# A nanobody against an AraC family regulator from Galbibacter marinus

A surface that mixes oily side chains, tyrosines and acidic groups asks a binder to cover nonpolar patches without leaving polar atoms buried and unpaired. That was the problem at this site on an AraC family transcriptional regulator from Galbibacter marinus, represented here by what may be a single domain. No experiment stands behind the structures or outcomes below; all were computed.

Target sequence: MSIYLYMQTTLYQSKYQRLGCIPFYSDSLELLNNPEYDQYIKIVYAPKGVRLRVDFNEYYCQVPTLFFVSPNQYLHFMELAGHGYLIYKPERKTH

Starting nanobody (VHH): EVQLVESGGGVVQPGGSLRLSCVASRIIVSLRVMAWYRQTPGNQRDWLATILPGGLLLYADSVKGRFTVSRDNAKNTVYLQMNSLRPEDTALYYCRDQTENYWGQGTLVTVSS

Modelled complex:
């Protein structure tokens, strides 16, 4: 079972907290730069070759790297490579 | 073996509508990140829309407000409702299981007078 399938199965069985996980590839740039994620807590698993910016710092990943991004931080992907994951915590229903 | 079979493509006039279907086998679409892409000759496939297991819907700017992705879990099927079609929407449309990186063979949509 891939780590993605395990995470999705576990999250669907929980009533208290959900995490989303978007696998990405080199062709996923517009998908990942979607403003839908701007206010979510995000974790990026970025393989070698990914170029991204967090706030004022640009990163060119020379090894697989994890980025932890708070909701009000700026995140922008400039180049994608390999097979990575955008993991995010969607808003809970408040009502 | 996983199969994704697109259907519903055809020839339509500008301003028209089409609904594409993607019937999946050997995966459960409600547990996968399912997406629609399209491709014109000589170009890379462009991402259009994604539906996540939790129900989040995401759209490319070029189709937002005109296209709607949805799924019917009982039929193990993902749909793309395309409204207000334009000539630039002419392309081969692919369904993708983005979780395991499977592609369908595509269904052709032609928008012309």
């Amino acid at each position: 079972m891939s780590i993605y399938l395990y995470m999705q199965t576990t999250l669907y069985q929980s009533k208290y907290q959900r995490l989303g996980c978007i696998p990405f590839y080199s062709d996923s740039l517009e998908l990942l730069n979607n403003p839908e994620y701007d206010q979510y807590i995000k974790i990026v698993y970025a393989p070698k070759g990914v170029r991204l910016r967090v706030d004022f710092n640009e990163y060119y990943c020379q090894v697989p790297t994890l980025f932890f991004v708070s909701p009000n931080q700026y995140l922008h992907f400039m180049e994608l490579a390999g097979h990575g994951y955008l993991i995010y915590k969607p808003e809970r229903k408040t009502h | 073996e996983v199969q994704l079979v697109e259907s519903g493509g055809g020839v339509v006039q500008p301003g028209g509508s089409l609904r594409l279907s993607c019937v999946a086998s050997r995966i459960i679409v409600s547990l996968r990140v399912m997406a629609w892409y399209r491709q014109t000759p000589g170009n890379q496939r462009d991402w259009l829309a994604t539906i996540l297991p939790g129900g989040l819907l995401l759209y490319a700017d070029s189709v937002k407000g005109r296209f709607t992705v949805s799924r019917d879990n009982a039929k193990n099927t993902v749909y793309l409702q395309m409204n207000s079609l334009r000539p630039e929407d002419t392309a081969l449309y692919y369904c993708r299981d983005q979780t395991e990186n499977y592609w369908g063979q595509g269904t052709l949509v032609t928008v012309s007078s």

Residues are numbered sequentially along each chain, without an antibody numbering scheme. Initially, the binder's CDR2 loop lay against target I22, Y88 and the stretch from L31 to Y37, while framework W47 touched target E30 and L31. CDR3 met target P23, Y25 and D27 and, like CDR1, reached the target's N-terminal segment. Each round mutated the baseline, meaning the best design so far.

## Round 1: L56H

Following L56H, the complex was predicted to be more stable. The CDR2 leucine had simply rested against target E36 and Y88. Histidine kept that packing, reached target P90 and formed hydrogen bonds with E36 and Y88. Its ring offers both a flat face and polar nitrogens, which probably suited these partly polar neighbors. Nearby, binder L52 gained contact with target G20, while binder L58 lost target L31. This variant became the baseline.

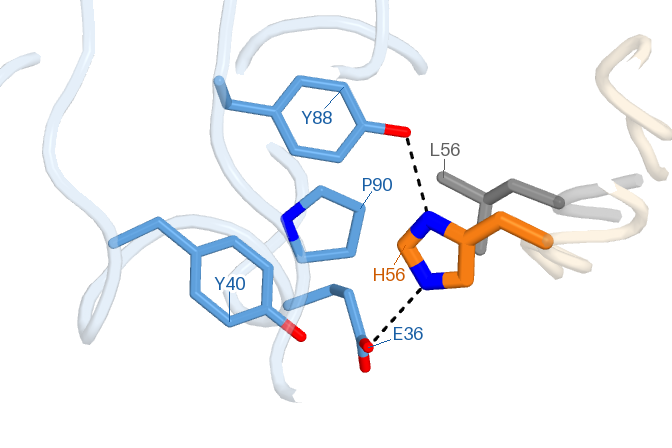
L56H beside target E36, Y40, Y88 and P90, with the old side chain gray, the new one orange and target residues blue. Only one of the repeated predictions is pictured each time, with dashes for its possible hydrogen bonds; the text goes by what most predictions agree on, which may be fewer bonds.

## Round 2: Q98L+T99N

In terms of predicted binding, Q98L+T99N made the binder superior to the baseline. In CDR3, Q98 had hydrogen-bonded to the backbone of target P23. Leucine packed against P23 instead, retaining both the packing and the backbone hydrogen bond with target Y25. N99 gave up threonine's contacts with target Y4 and only grazed P23 and Y25. Nonpolar contact with the proline and tyrosine rings plausibly helped, although neither mutation was tested alone. Both were carried forward.

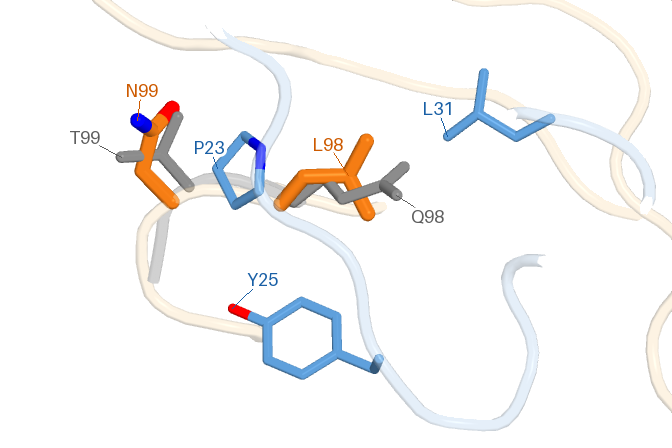
Q98L+T99N, superimposed on the earlier binder, near target P23, Y25 and L31.

## Round 3: R96I

Against the target, the R96I variant was predicted to perform far worse than the baseline. R96 in CDR3 had formed a salt bridge with target D27. Isoleucine is shorter and uncharged, and the variant could not be placed reliably on the target. The charge pair was probably an important anchor, and arginine stayed.

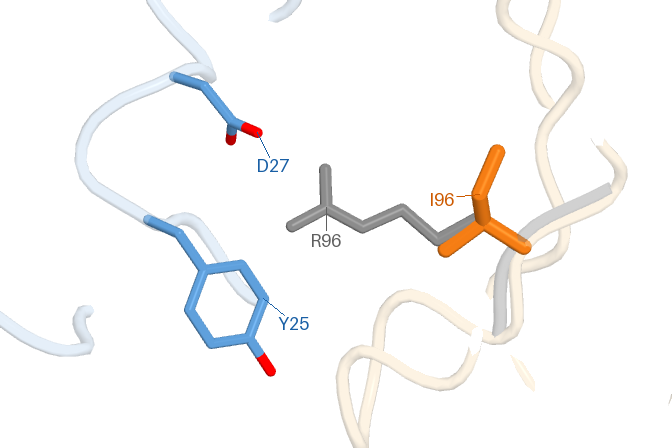
R96I in a superposition with target Y25 and D27.

## Round 4: L31Y+L98V

The computed consequence of L31Y+L98V was greatly weakened binding. In CDR1, binder L31 had touched target Y6 and T10, whereas tyrosine lay against target Y12. V98 kept the contact with target P23 and the backbone hydrogen bond to Y25, but no longer packed against that tyrosine. Valine may have been too short to span both rings, though the CDR1 mutation could also have contributed. Neither was kept.

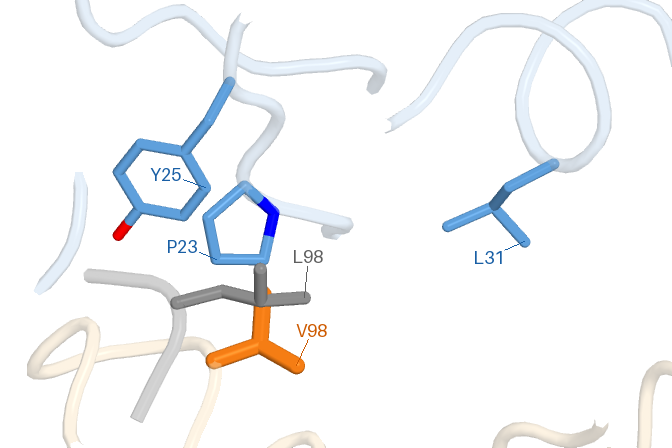
L98V beside target P23, Y25 and L31.

## Round 5: G54N+E100V

With G54N+E100V, predicted binding improved. G54 in CDR2 had made no consistent contact, while asparagine hydrogen-bonded to the backbone of target R18. In CDR3, position 100 only brushed target Y25, whether as glutamate or valine. The new hydrogen bond was the visible gain, but removing a negative charge near an acidic surface might also have helped. The pair entered the baseline together.

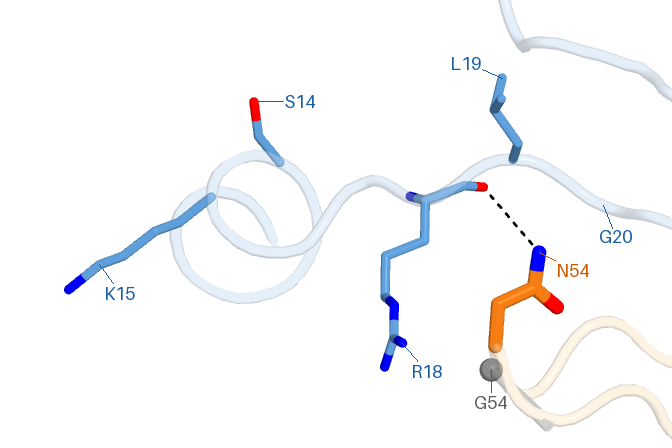
G54N near target S14, K15, R18, L19 and G20.

## Round 6: Y59I+L98K

Once Y59I+L98K was introduced, the modelled interaction weakened sharply, leaving no dependable bound arrangement. Y59 in CDR2 had made a backbone hydrogen bond to target N34, and L98 had covered target P23 and Y25. Lysine would bring a charge to those rings, while isoleucine might disturb the local backbone. Either could have been responsible, and both were dropped.

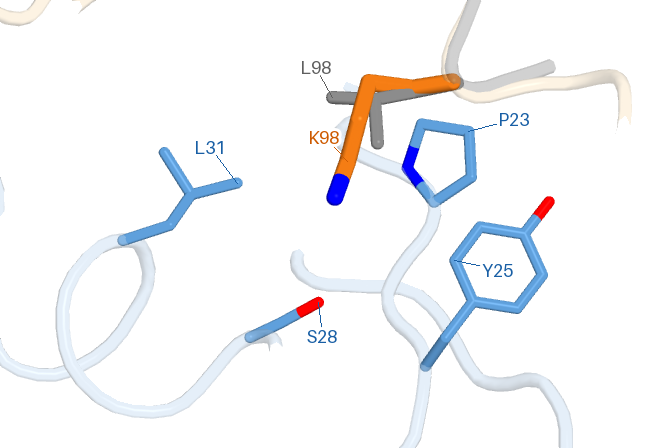
L98K in a superposition with target P23, Y25, S28 and L31.

## Round 7: L52R

Following L52R, the complex was predicted to be much less stable. L52 in CDR2 had nestled against target G20, I22 and Y88. With arginine, the binder's position became uncertain. A long, charged side chain probably fitted poorly on this largely nonpolar patch, so the baseline kept leucine.

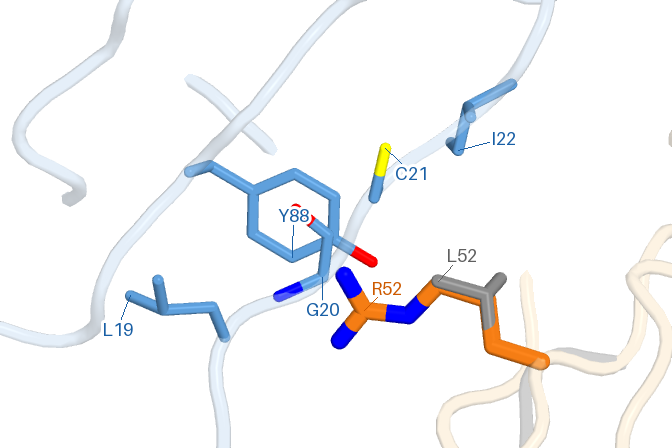
L52R in a superposition with target L19, G20, C21, I22 and Y88.

## Round 8: L58W+N101M

For binding the target, L58W+N101M presumably made the binder far inferior to the baseline. L58 in CDR2 had packed against target E36 and Y37, and N101 in CDR3 against target Y25. The variant yielded no trustworthy complex. Tryptophan may have crowded its neighbors, but this round could not separate that from the effect of methionine. The baseline stood.

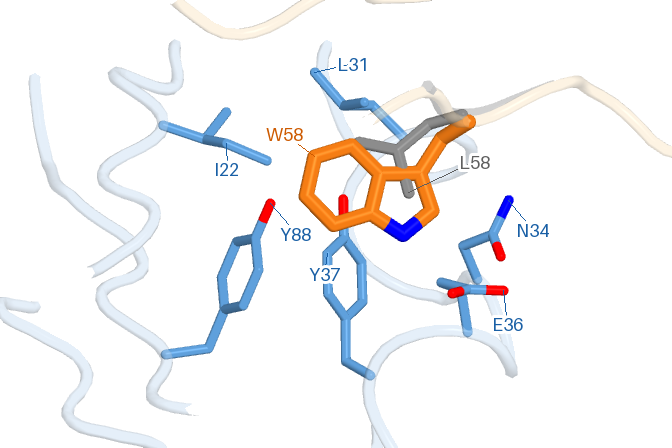
L58W in a superposition with target I22, L31, N34, E36, Y37 and Y88.

## Round 9: L98D

The L98D variant was predicted to perform far worse than the baseline, and its placement was unresolved. Aspartate replaced the leucine covering target P23 and Y25 with a short, charged group that is costly to take out of water. Because this mutation came alone, it gave direct support to a nonpolar preference at 98. It was discarded.

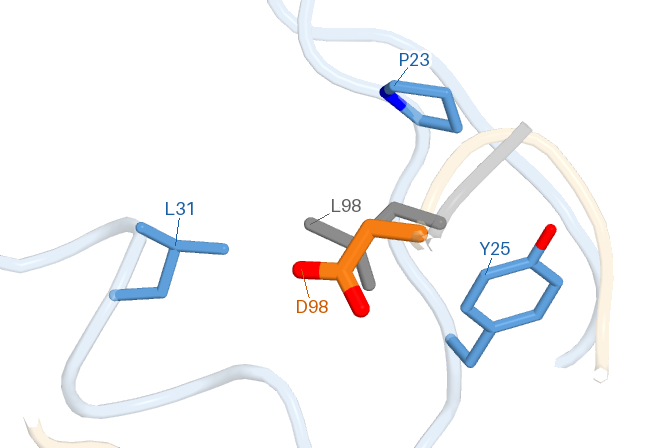
L98D in a superposition with target P23, Y25 and L31.

## Round 10: L52E+N101G

The predicted consequence of L52E+N101G was a large loss of binding. E52 still touched target I22 and Y88 and gained hydrogen bonds to Y37 and Y88, but lost G20. G101 exchanged packing on target Y25 for a backbone hydrogen bond. Elsewhere, binder N54 lost its bond to target R18, and binder D61 bonded through its backbone to target E30, bringing like charges close. The new hydrogen bonds may not have repaid the lost packing and the cost of burying a carboxylate. Neither mutation was retained.

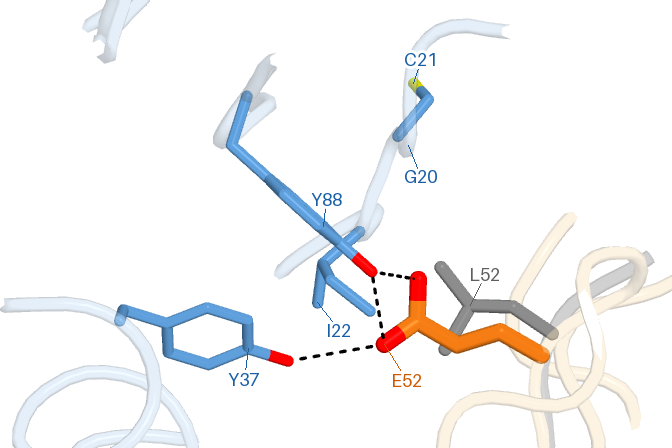
L52E beside target G20, C21, I22, Y37 and Y88.

## Round 11: N54S+H56L

With N54S+H56L, computed binding weakened greatly. Serine lost the hydrogen bond to the target R18 backbone and only skimmed Y88. Leucine, restored at 56, touched target E36 but lacked histidine's hydrogen bonds and its packing on Y88. Binder Y59 also lost its bond to target N34. The result suggested that CDR2's polar contacts mattered, without showing which mattered most. The baseline was unchanged.

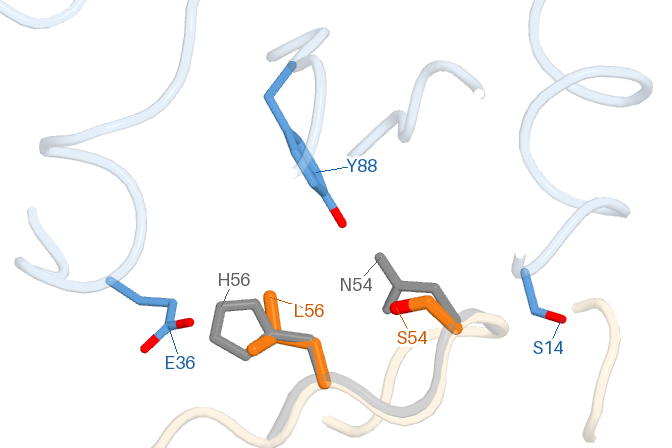
N54S+H56L, superimposed on the earlier binder, near target S14, E36 and Y88.

## Round 12: H56G+L58K

Once H56G+L58K was introduced, the predicted interaction became far weaker, with no credible docked structure. Glycine removed the ring that had engaged target E36 and Y88, and lysine replaced the leucine against E36 and Y37. A positive charge near E36 might seem attractive, but any benefit evidently fell short in this combination. Both mutations were set aside.

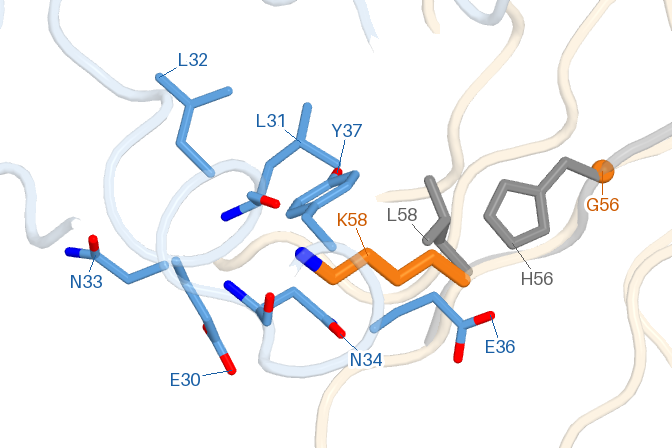
H56G+L58K in a superposition with target E30, L31, N34, E36 and Y37.

## Round 13: T50F

Following T50F, the modelled complex was much less stable. T50 in CDR2 had made only glancing contact with target L31, whereas phenylalanine packed against both I22 and L31. These apparently suitable contacts did not explain the outcome, though the large ring may have strained its surroundings. Threonine remained.

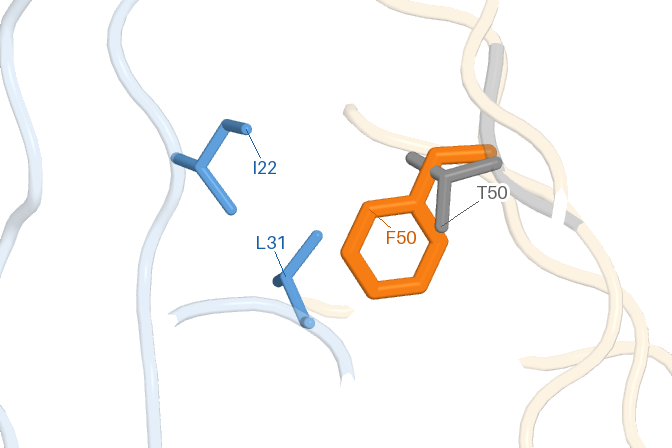
T50F beside target I22 and L31.

## Round 14: N101M

In terms of predicted binding, N101M left the binder far inferior to the baseline. Methionine packed on target Y25 as asparagine had, but binder L98 lost its packing there, and binder H56 lost contact with target E36. The longer side chain may have shifted the whole binder. N101M was not kept, and its effect alone meant that round 8 could not be blamed specifically on tryptophan.

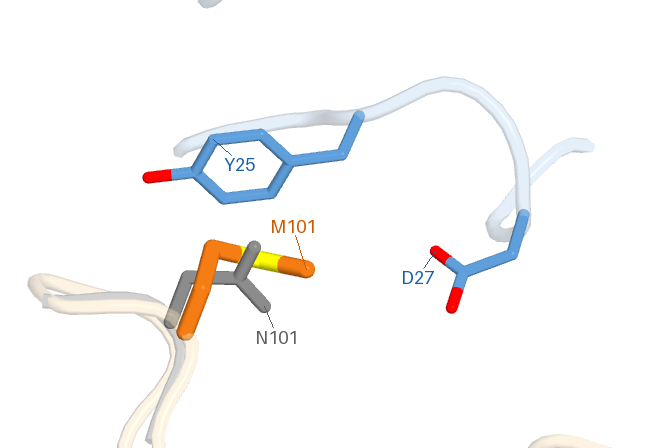
N101M, superimposed on the earlier binder, near target Y25 and D27.

## Round 15: L98T

Against the target, the L98T variant was expected to perform far worse than the baseline. No reliable complex emerged. Threonine is uncharged, but it is short, polar and branched close to the backbone, so it probably could not cover target P23 and Y25 as leucine had. Leucine stayed.

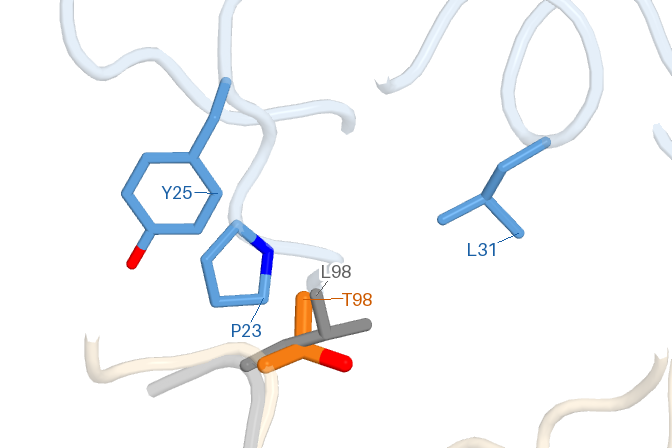
L98T in a superposition with target P23, Y25 and L31.

## Round 16: Y59F+L98N

The computed consequence of Y59F+L98N was much weaker binding. F59 lost the backbone hydrogen bond to target N34 and made only marginal contact with it. N98 hydrogen-bonded to the target P23 backbone and kept the backbone bond to Y25, but packed on neither ring. The original glutamine had made similar bonds while still packing on Y25, so reach may matter alongside polarity. The individual effects remained unresolved, and neither mutation was adopted.

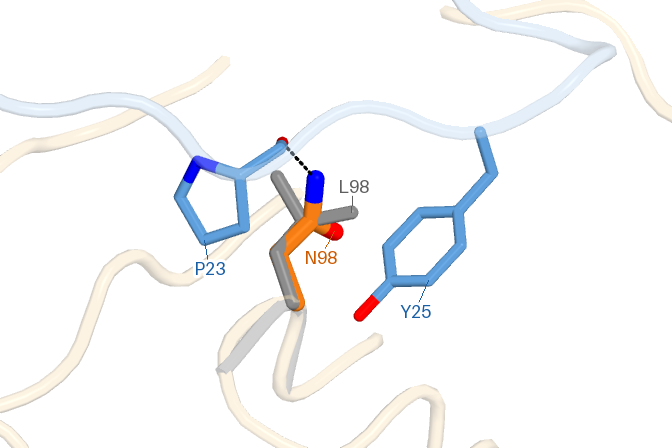
L98N, superimposed on the earlier binder, near target P23 and Y25.

## What the predictions favor

The best design came from round 5 and carried G54N+L56H+Q98L+T99N+E100V. It was predicted to bind far better than the starting nanobody, with a confidently modelled interface.

Final sequence: EVQLVESGGGVVQPGGSLRLSCVASRIIVSLRVMAWYRQTPGNQRDWLATILPNGHLLYADSVKGRFTVSRDNAKNTVYLQMNSLRPEDTALYYCRDLNVNYWGQGTLVTVSS

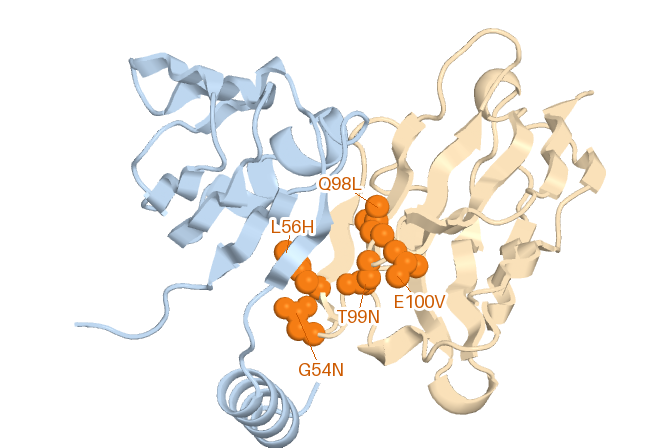
The whole final complex, with the target pale blue, the binder pale orange and side chains that differ from the start as orange spheres.

The predictions favored medium-sized nonpolar side chains on the target's nonpolar patches: binder L52 against G20, I22 and Y88, and binder L98 across P23 and Y25. Binder V33, W47 and L58 added packing, although the first two were never varied and L58 was changed only in pairs.

Around those patches, the models favored well-placed polar partners. Binder R96 supplied a positive charge for target D27, and H56 a hydrogen-bonding ring for target E36 and Y88. Binder N54 bonded to the target R18 backbone and Y59 to target N34, though their separate contributions were not established. Compact N101 sat against target Y25.

The predictions argued against charge at binder position 52, short or charged side chains at 98, loss of the arginine at 96, and added bulk such as phenylalanine at 50 or methionine at 101.